How does a binder grip a surface that offers exposed backbone, polar side chains and only scattered hydrophobic patches? This site on 4-carboxymuconolactone decarboxylase from a Rhodospirillaceae bacterium poses that problem: polar groups that lose their water need new partners.

Target sequence: MSDDESRKRGEAITTDMWGQTPQGNEVSQEMIDITVEHLFGDIWSRPGLNLRDRSMITVATLVVTSKETQLKVHLKGALANGLSRDEIKEMMIHLAHYGGWPCAMTGLTVAKAVFDEIDGEA

Starting nanobody: EVQLQESGGGLVQAGGSLRLSCAASGSLIRHNTVGWYRQAPGKQREVVAVIAIAGGTKYVDSVKGRFTISRDNAKNTVYLQMNSLKPEDTAVYYCNVKGVFEFFKDEWGKGTLVTVSS

Here is the predicted structure of the unmutated complex.
């Protein structure tokens, strides 16, 4: 597929998740381009898993690896892809038993910050 | 690539009312916190009102009780109802979508002029 077609698919997916497509800066722009064109445009677009399930896997990975900046972004995206707040809390409970208690507790802290932002309480 | 478009500005007498609209193509507004800002001639741009995704609102003290921000997510539009207008409300009013951290850019409209005559 051409990079142009991959870019268009990635922009559509990221716009559906966040209302915007991610943008880089002078350091990160090439990586952001790969993220939009390939990660979202070629991988997230594949029919083998739906967007909801992809968000669930992505959030779980970010919790366990303690990537808080990306976790914050992807929790918002996961809500847009159809995960509920209750499902997100249940994920953290589950992940405590497989990925460790501290990362799950941090995941709950980040989730509260996202919920507060959505609610206008931040 | 995505544009915010303000409308509803104009000339109004003190004590009057105006309703500003901010619309975007796509889903930009419904996914994000939206703000109205204003800039009077020779002054810094200041926040006027902010509305969260779920509808919570905050206002600068000088407009509380007179201005109301609202959103219609189905229309991807935010409104600013401005009542009891005063000459000091004269400014260019801008719609803003705050970018989420380092990955998303702030988006601004081109502005709509509100002039309140005494």
């Amino acid at each position: 597929m051409s990079d142009d077609e991959s870019r268009k698919r990635g922009e559509a997916i990221t716009t559906d998740m966040w209302g915007q497509t991610p943008q880089g800066n002078e350091v990160s722009q090439e990586m952001i381009d790969i993220t939009v064109e390939h990660l979202f445009g070629d991988i997230w677009s594949r029919p083998g898993l739906n967007l909801r399930d992809r968000s669930m896997i992505t959030v779980a990975t970010l919790v366990v690896t303690s990537k808080e900046t990306q976790l914050k972004v992807h929790l918002k995206g996961a809500l847009a892809n159809g995960l509920s707040r209750d499902e997100i809390k249940e994920m953290m409970i589950h992940l405590a038993h497989y990925g460790g208690w501290p990362c799950a507790m941090t995941g709950l802290t980040v989730a509260k910050a996202v919920f507060d932002e959505i609610d206008g309480e931040a | 690539e995505v544009q915010l478009q303000e409308s509803g500005g104009g000339l109004v007498q003190a004590g009057g009312s105006l309703r500003l609209s901010c619309a975007a193509s796509g889903s930009l507004i419904r996914h994000n916190t939206v703000g109205w800002y204003r800039q009077a001639p020779g002054k810094q741009r200041e926040v006027v009102a902010v509305i969260a995704i779920a509808g919570g609102t905050k206002y600068v003290d000088s407009v509380k009780g007179r201005f109301t921000i609202s959103r219609d997510n189905a229309k991807n539009t935010v409104y600013l109802q401005m009542n009891s207008l005063k000459p000091e409300d004269t400014a260019v009013y801008y719609c803003n979508v705050k970018g989420v951290f380092e990955f998303f850019k702030d988006e601004w409209g081109k502005g709509t002029l509100v002039t309140v005559s005494s």

Every structure and outcome here is computed, and nothing has been measured in a laboratory. Numbering is sequential along each chain, not by an antibody scheme.

The nanobody's CDR1 lies along target residues T15 to Q20 and reaches K76. CDR2 meets the target's C-terminal stretch around I118, while CDR3 sets phenylalanines against target W18, P22, I32, K72 and V73, among others. Each variant is built on the running best, initially this design, and compared with it.

A54→V + G56→I, in CDR2, is predicted to bind worse. Binder A54 rests against target I118 and shares a backbone hydrogen bond with it, while G56 grazes target D119. Branched side chains may crowd this close approach, but the variant cannot be placed reliably enough to tell.

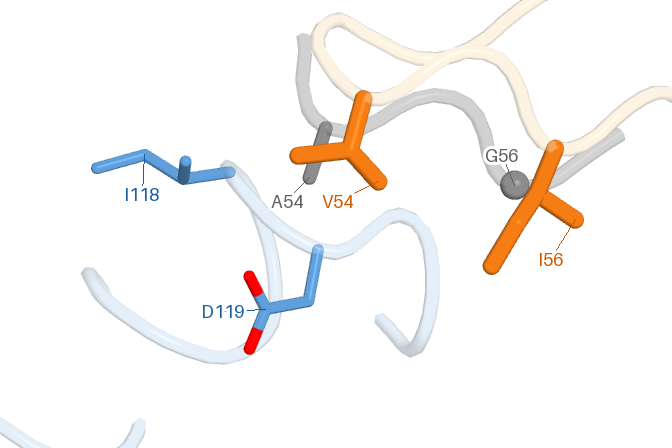
A54→V + G56→I near target I118 and D119, with old side chains gray, new ones orange and target residues blue. Each close-up shows one of several predicted models, with close polar atoms joined by dashes; the text goes by what most predictions agree on, which may be fewer bonds.

With A52→R, the nanobody is predicted to bind far worse. The small CDR2 alanine only brushes target E117 to G120. Arginine might seem suited to that acidic stretch, but no dependable binding arrangement emerges, perhaps because it lacks room.

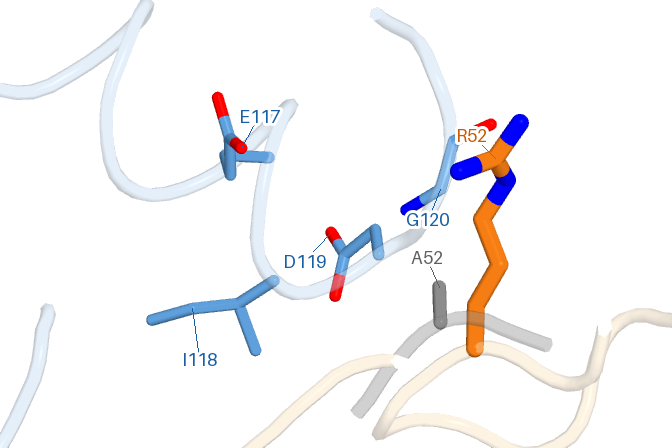
A52→R beside target E117 to G120.

F101→Y + F104→S, in CDR3, leaves predicted binding about the same. The tyrosine adds a hydrogen bond to target E117. The serine bonds to target Q20 but gives up the ring's packing on W18, T21 and P22. Gains and losses may cancel, and the starting design remains the running best.

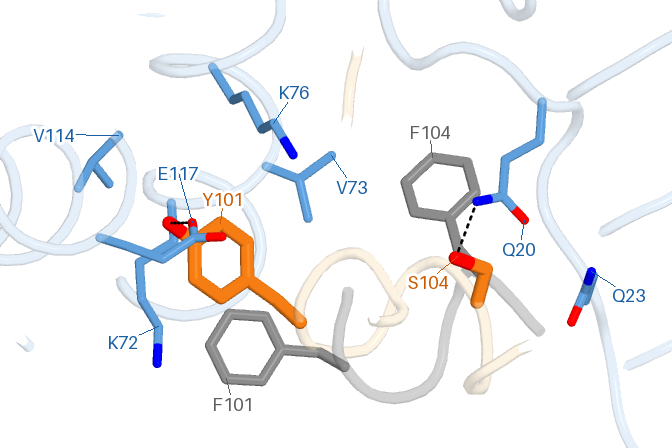
F101→Y + F104→S among target Q20, Q23, K72, V73 and E117.

G56→K is predicted to bind better and becomes the running best. Where glycine hardly reached target D119, lysine lies against target G120 and E121 and forms a salt bridge with the latter. A long, positive side chain plausibly suits this acidic tail, and here the gain belongs to a single replacement.

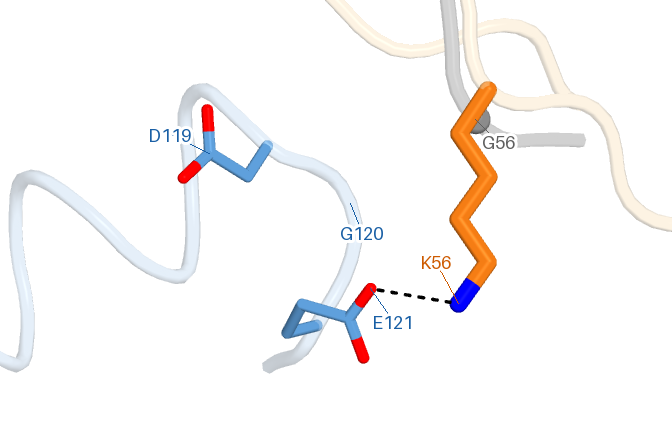
G56→K with target D119, G120 and E121.

For L28→V + F101→Y, the prediction is essentially unchanged. In CDR1, the shorter valine touches target G19 instead of Q20, and binder S27 loses its hydrogen bond to target T15. Tyrosine again bonds to target E117 without a net benefit, so neither replacement is kept.

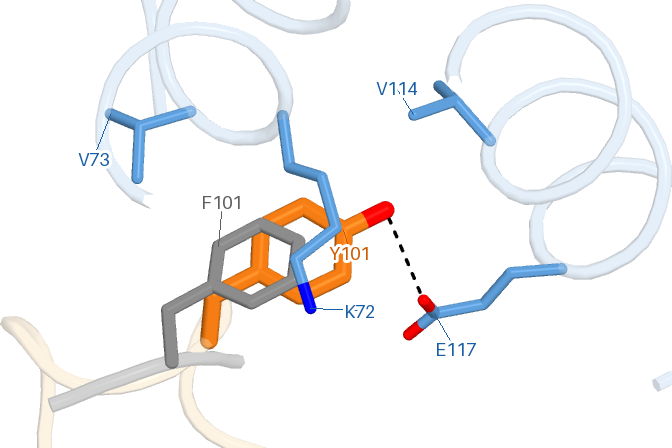
F101→Y near target K72, V73, V114 and E117.

A52→T + I53→F is predicted to bind far worse. Binder I53 had packed against target I118, with A52 just skimming that region, and the variant has no trustworthy placement. Both replacements add bulk, which suggests crowding, though their shares cannot be separated.

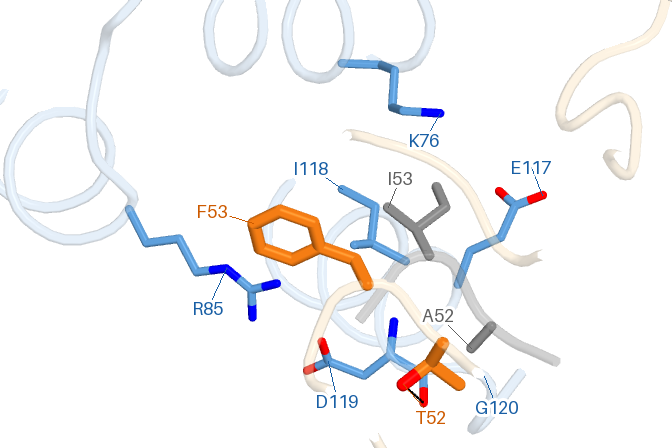
A52→T + I53→F near target K76, R85 and E117 to G120.

H31→R + K105→P gives a design predicted to bind better, and both replacements join K56 in the running best. Arginine preserves histidine's hydrogen bond to the target's D16 backbone and trades contact with target M17 for A80. Proline, which has no backbone NH, loses lysine's bond to target Q20 and rests on Q23. Binder L28 also gains a backbone hydrogen bond with target G19. Longer reach in CDR1, a stiffer CDR3, or both could be responsible.

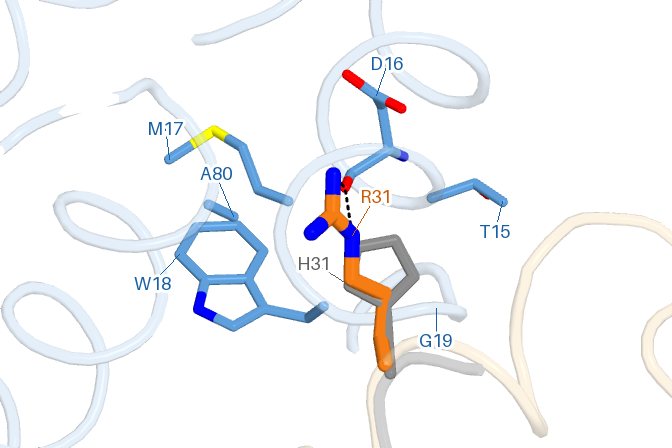
H31→R with target T15 to G19 and A80.

R31→L + F103→Y is predicted to bind about as well and is not retained. Leucine loses the bond to target D16 yet still covers W18 and G19, so packing may be much of this position's job. Tyrosine keeps phenylalanine's backbone bond with target Q23 and its contact with I32, but finds no new partner.

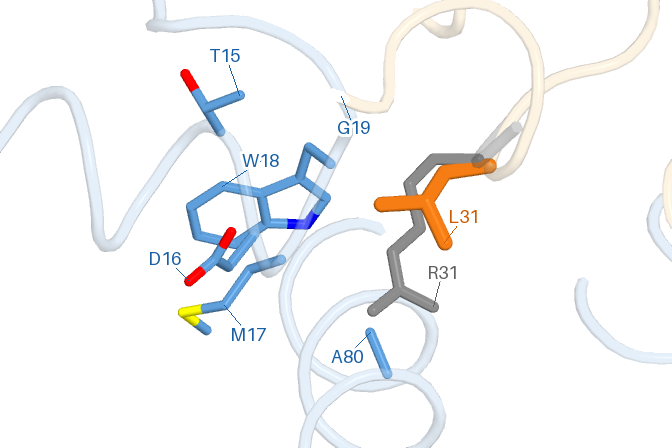
R31→L with target T15 to G19 and A80.

S27→L + L28→F makes no real difference to predicted binding. Binder position 27 exchanges its hydrogen bond to target T15 for packing on Q20, while the phenylalanine lies against target T15 and G19. Binder N32 loses its bonds to target W18 and K76, so added nonpolar contact may merely offset lost polar contact.

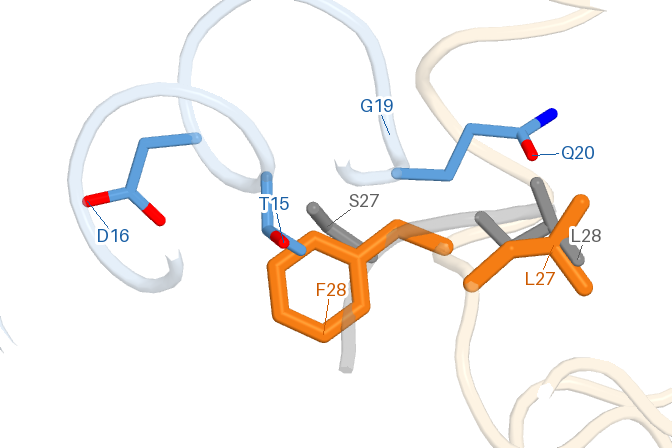
S27→L + L28→F near target T15, D16, G19 and Q20.

With R31→Y + A54→V, the design is predicted to bind far worse. Tyrosine retains the bond to target D16 but loses target K76 and A80. Valine still holds target I118, but neighbouring binder I53 loses its backbone bond there. The new shapes may displace both loops, and neither can be blamed alone.

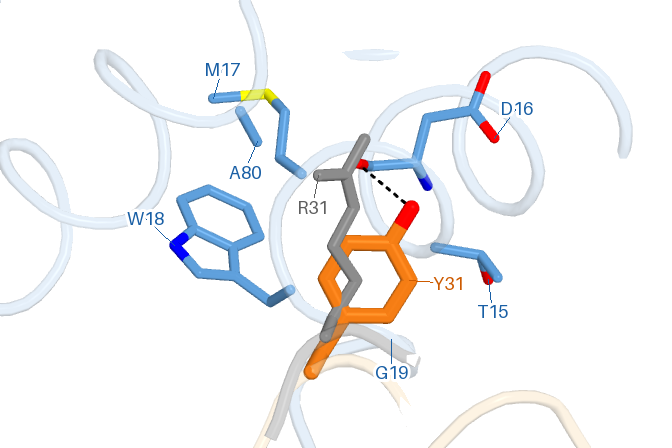
R31→Y with target T15 to G19 and A80.

S27→H is predicted to bind no better or worse. Serine's hydrogen bond to the target's T15 backbone gives way to one with target D16, plus packing on both residues. This looks like an even exchange, and serine stays.

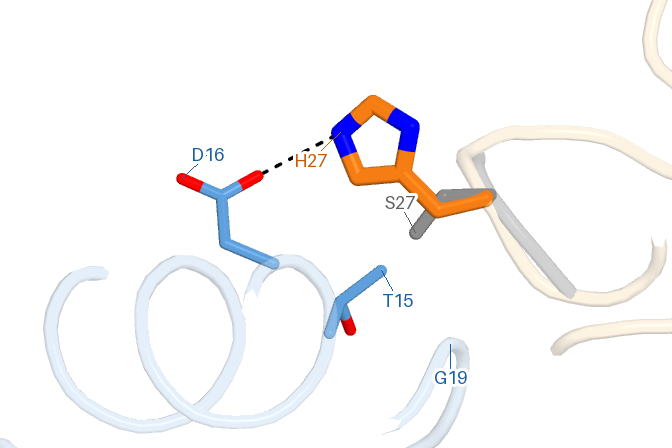
S27→H beside target T15, D16 and G19.

After G26→P + L28→F, predicted binding stays about level. Proline, like glycine, scarcely meets target T15. Phenylalanine shifts its packing from target G19 and Q20 to T15 while preserving the backbone bond with G19, suggesting a tolerant stretch of CDR1.

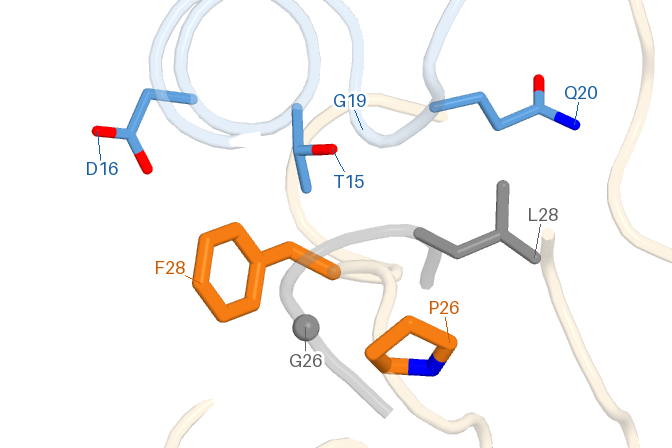
G26→P + L28→F near target T15, D16, G19 and Q20.

A52→N + P105→R is predicted to bind far worse. Asparagine gains a hydrogen bond to the target's D119 backbone, and arginine bonds to target Q20 and G24. However, binder L28 and I53 lose their backbone pairings with target G19 and I118. New hydrogen bonds may be poor compensation for unseating the loops.

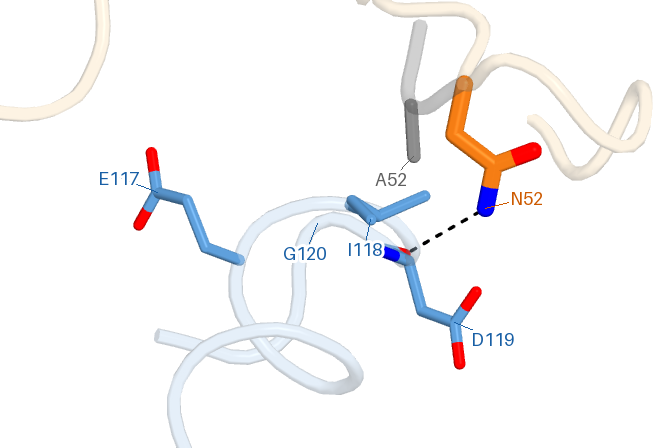
A52→N beside target E117 to G120.

The variant I53→N + F103→Y is predicted to bind worse. Asparagine still touches target I118 but loses the backbone bond, and its amide is a poorer chemical match for that hydrophobic side chain. This may outweigh the tyrosine's new hydrogen bond to target Q70.

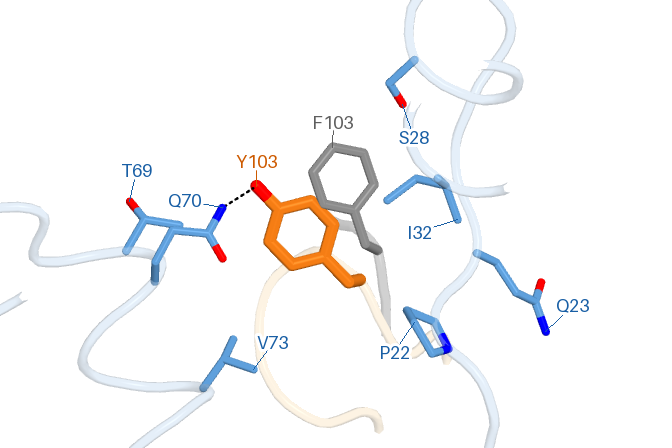
F103→Y among target P22, Q23, I32, Q70 and V73.

R31→K + P105→G yields a nanobody predicted to bind worse. Lysine keeps the charge and the bond to target D16 but no longer reaches A80. Glycine swaps packing on target Q23 for a backbone bond to Q20, and binder L28 loses its hold on target G19. Reduced packing and a floppier CDR3 are both plausible costs.

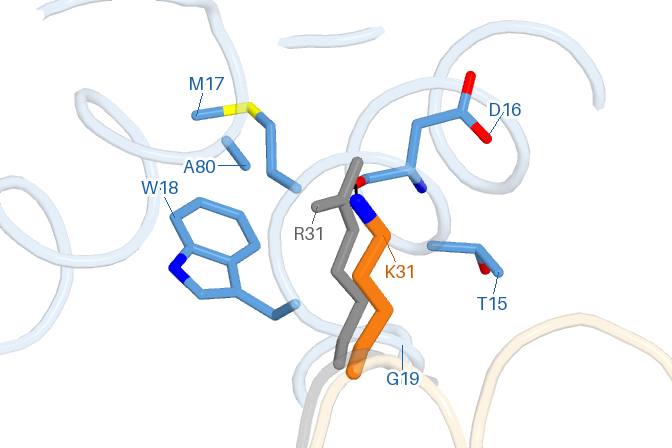
R31→K with target T15 to G19 and A80.

R31→Y + I53→L is predicted to bind far worse. Tyrosine maintains arginine's contacts, and leucine still touches target I118, though without the backbone bond. Binder S27 also loses its bond to target T15. These modest changes do not fully explain so large a drop.

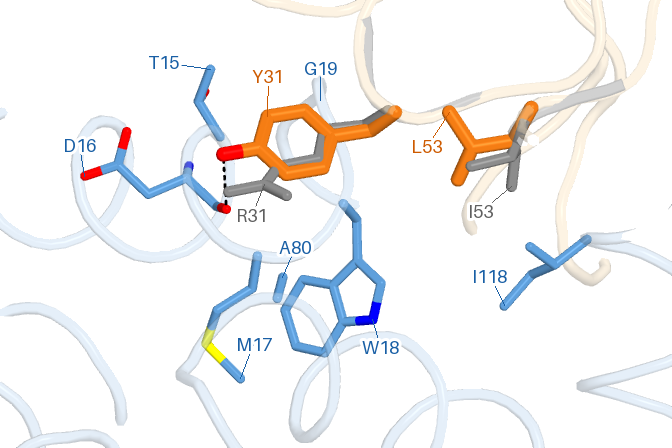
R31→Y + I53→L with target T15 to G19, A80 and I118.

With E102→P + F103→Y, the design is predicted to bind better, and both replacements are kept. Proline trades glutamate's hydrogen bond to target N25 for packing on T69. Tyrosine retains target Q23 and I32, adds P22 and V73, and hydrogen-bonds to Q70. Since earlier pairs containing this tyrosine brought no gain, proline may help seat the ring, but no variant isolates either replacement.

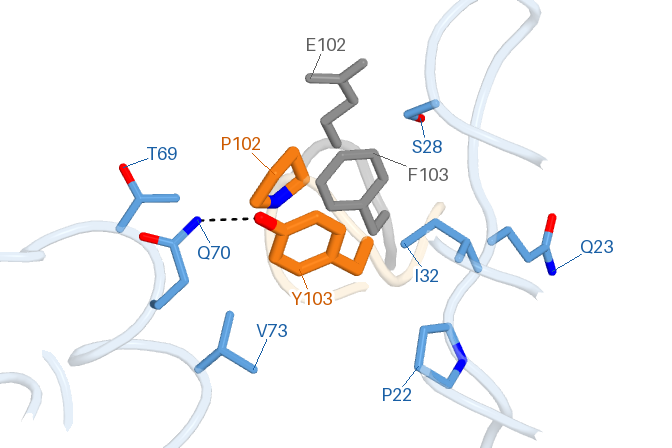
E102→P + F103→Y among target P22, Q23, I32, T69, Q70 and V73.

The overall best carries H31→R + G56→K + E102→P + F103→Y + K105→P. It is predicted to bind far better than the start, with a confidently modelled interface.

Final sequence: EVQLQESGGGLVQAGGSLRLSCAASGSLIRRNTVGWYRQAPGKQREVVAVIAIAGKTKYVDSVKGRFTISRDNAKNTVYLQMNSLKPEDTAVYYCNVKGVFPYFPDEWGKGTLVTVSS

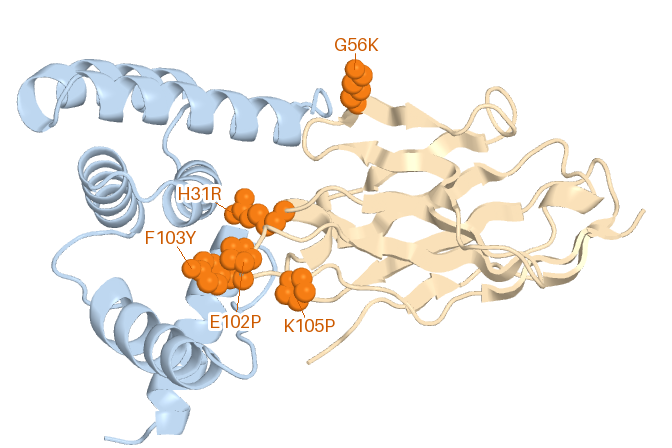
The final complex, with the target pale blue, the binder pale orange and side chains that differ from the start as orange spheres.

The predictions favor a binder that preserves close backbone pairing and extends side chains from it. In CDR1, that means arginine at 31, spanning target D16, W18, G19 and A80, with N32 bonding to target W18 and K76. Binder positions 26 to 28 are more forgiving. In CDR2, they favor alanine at 52 and 54, isoleucine at 53 against target I118, and lysine at 56 for target E121, the only gain traced to one replacement. In CDR3, they favor prolines at 102 and 105 flanking aromatic residues, with Y103 reaching target Q70 and F104 covering target W18 and P22, although serine at 104 was tolerated in one pair.

The predictions argue most clearly against enlarging binder position 52. On the evidence of paired replacements, they also disfavor valine at 54, tyrosine at 31, replacing I53 or P105, and changes that loosen CDR2's backbone grip on target I118.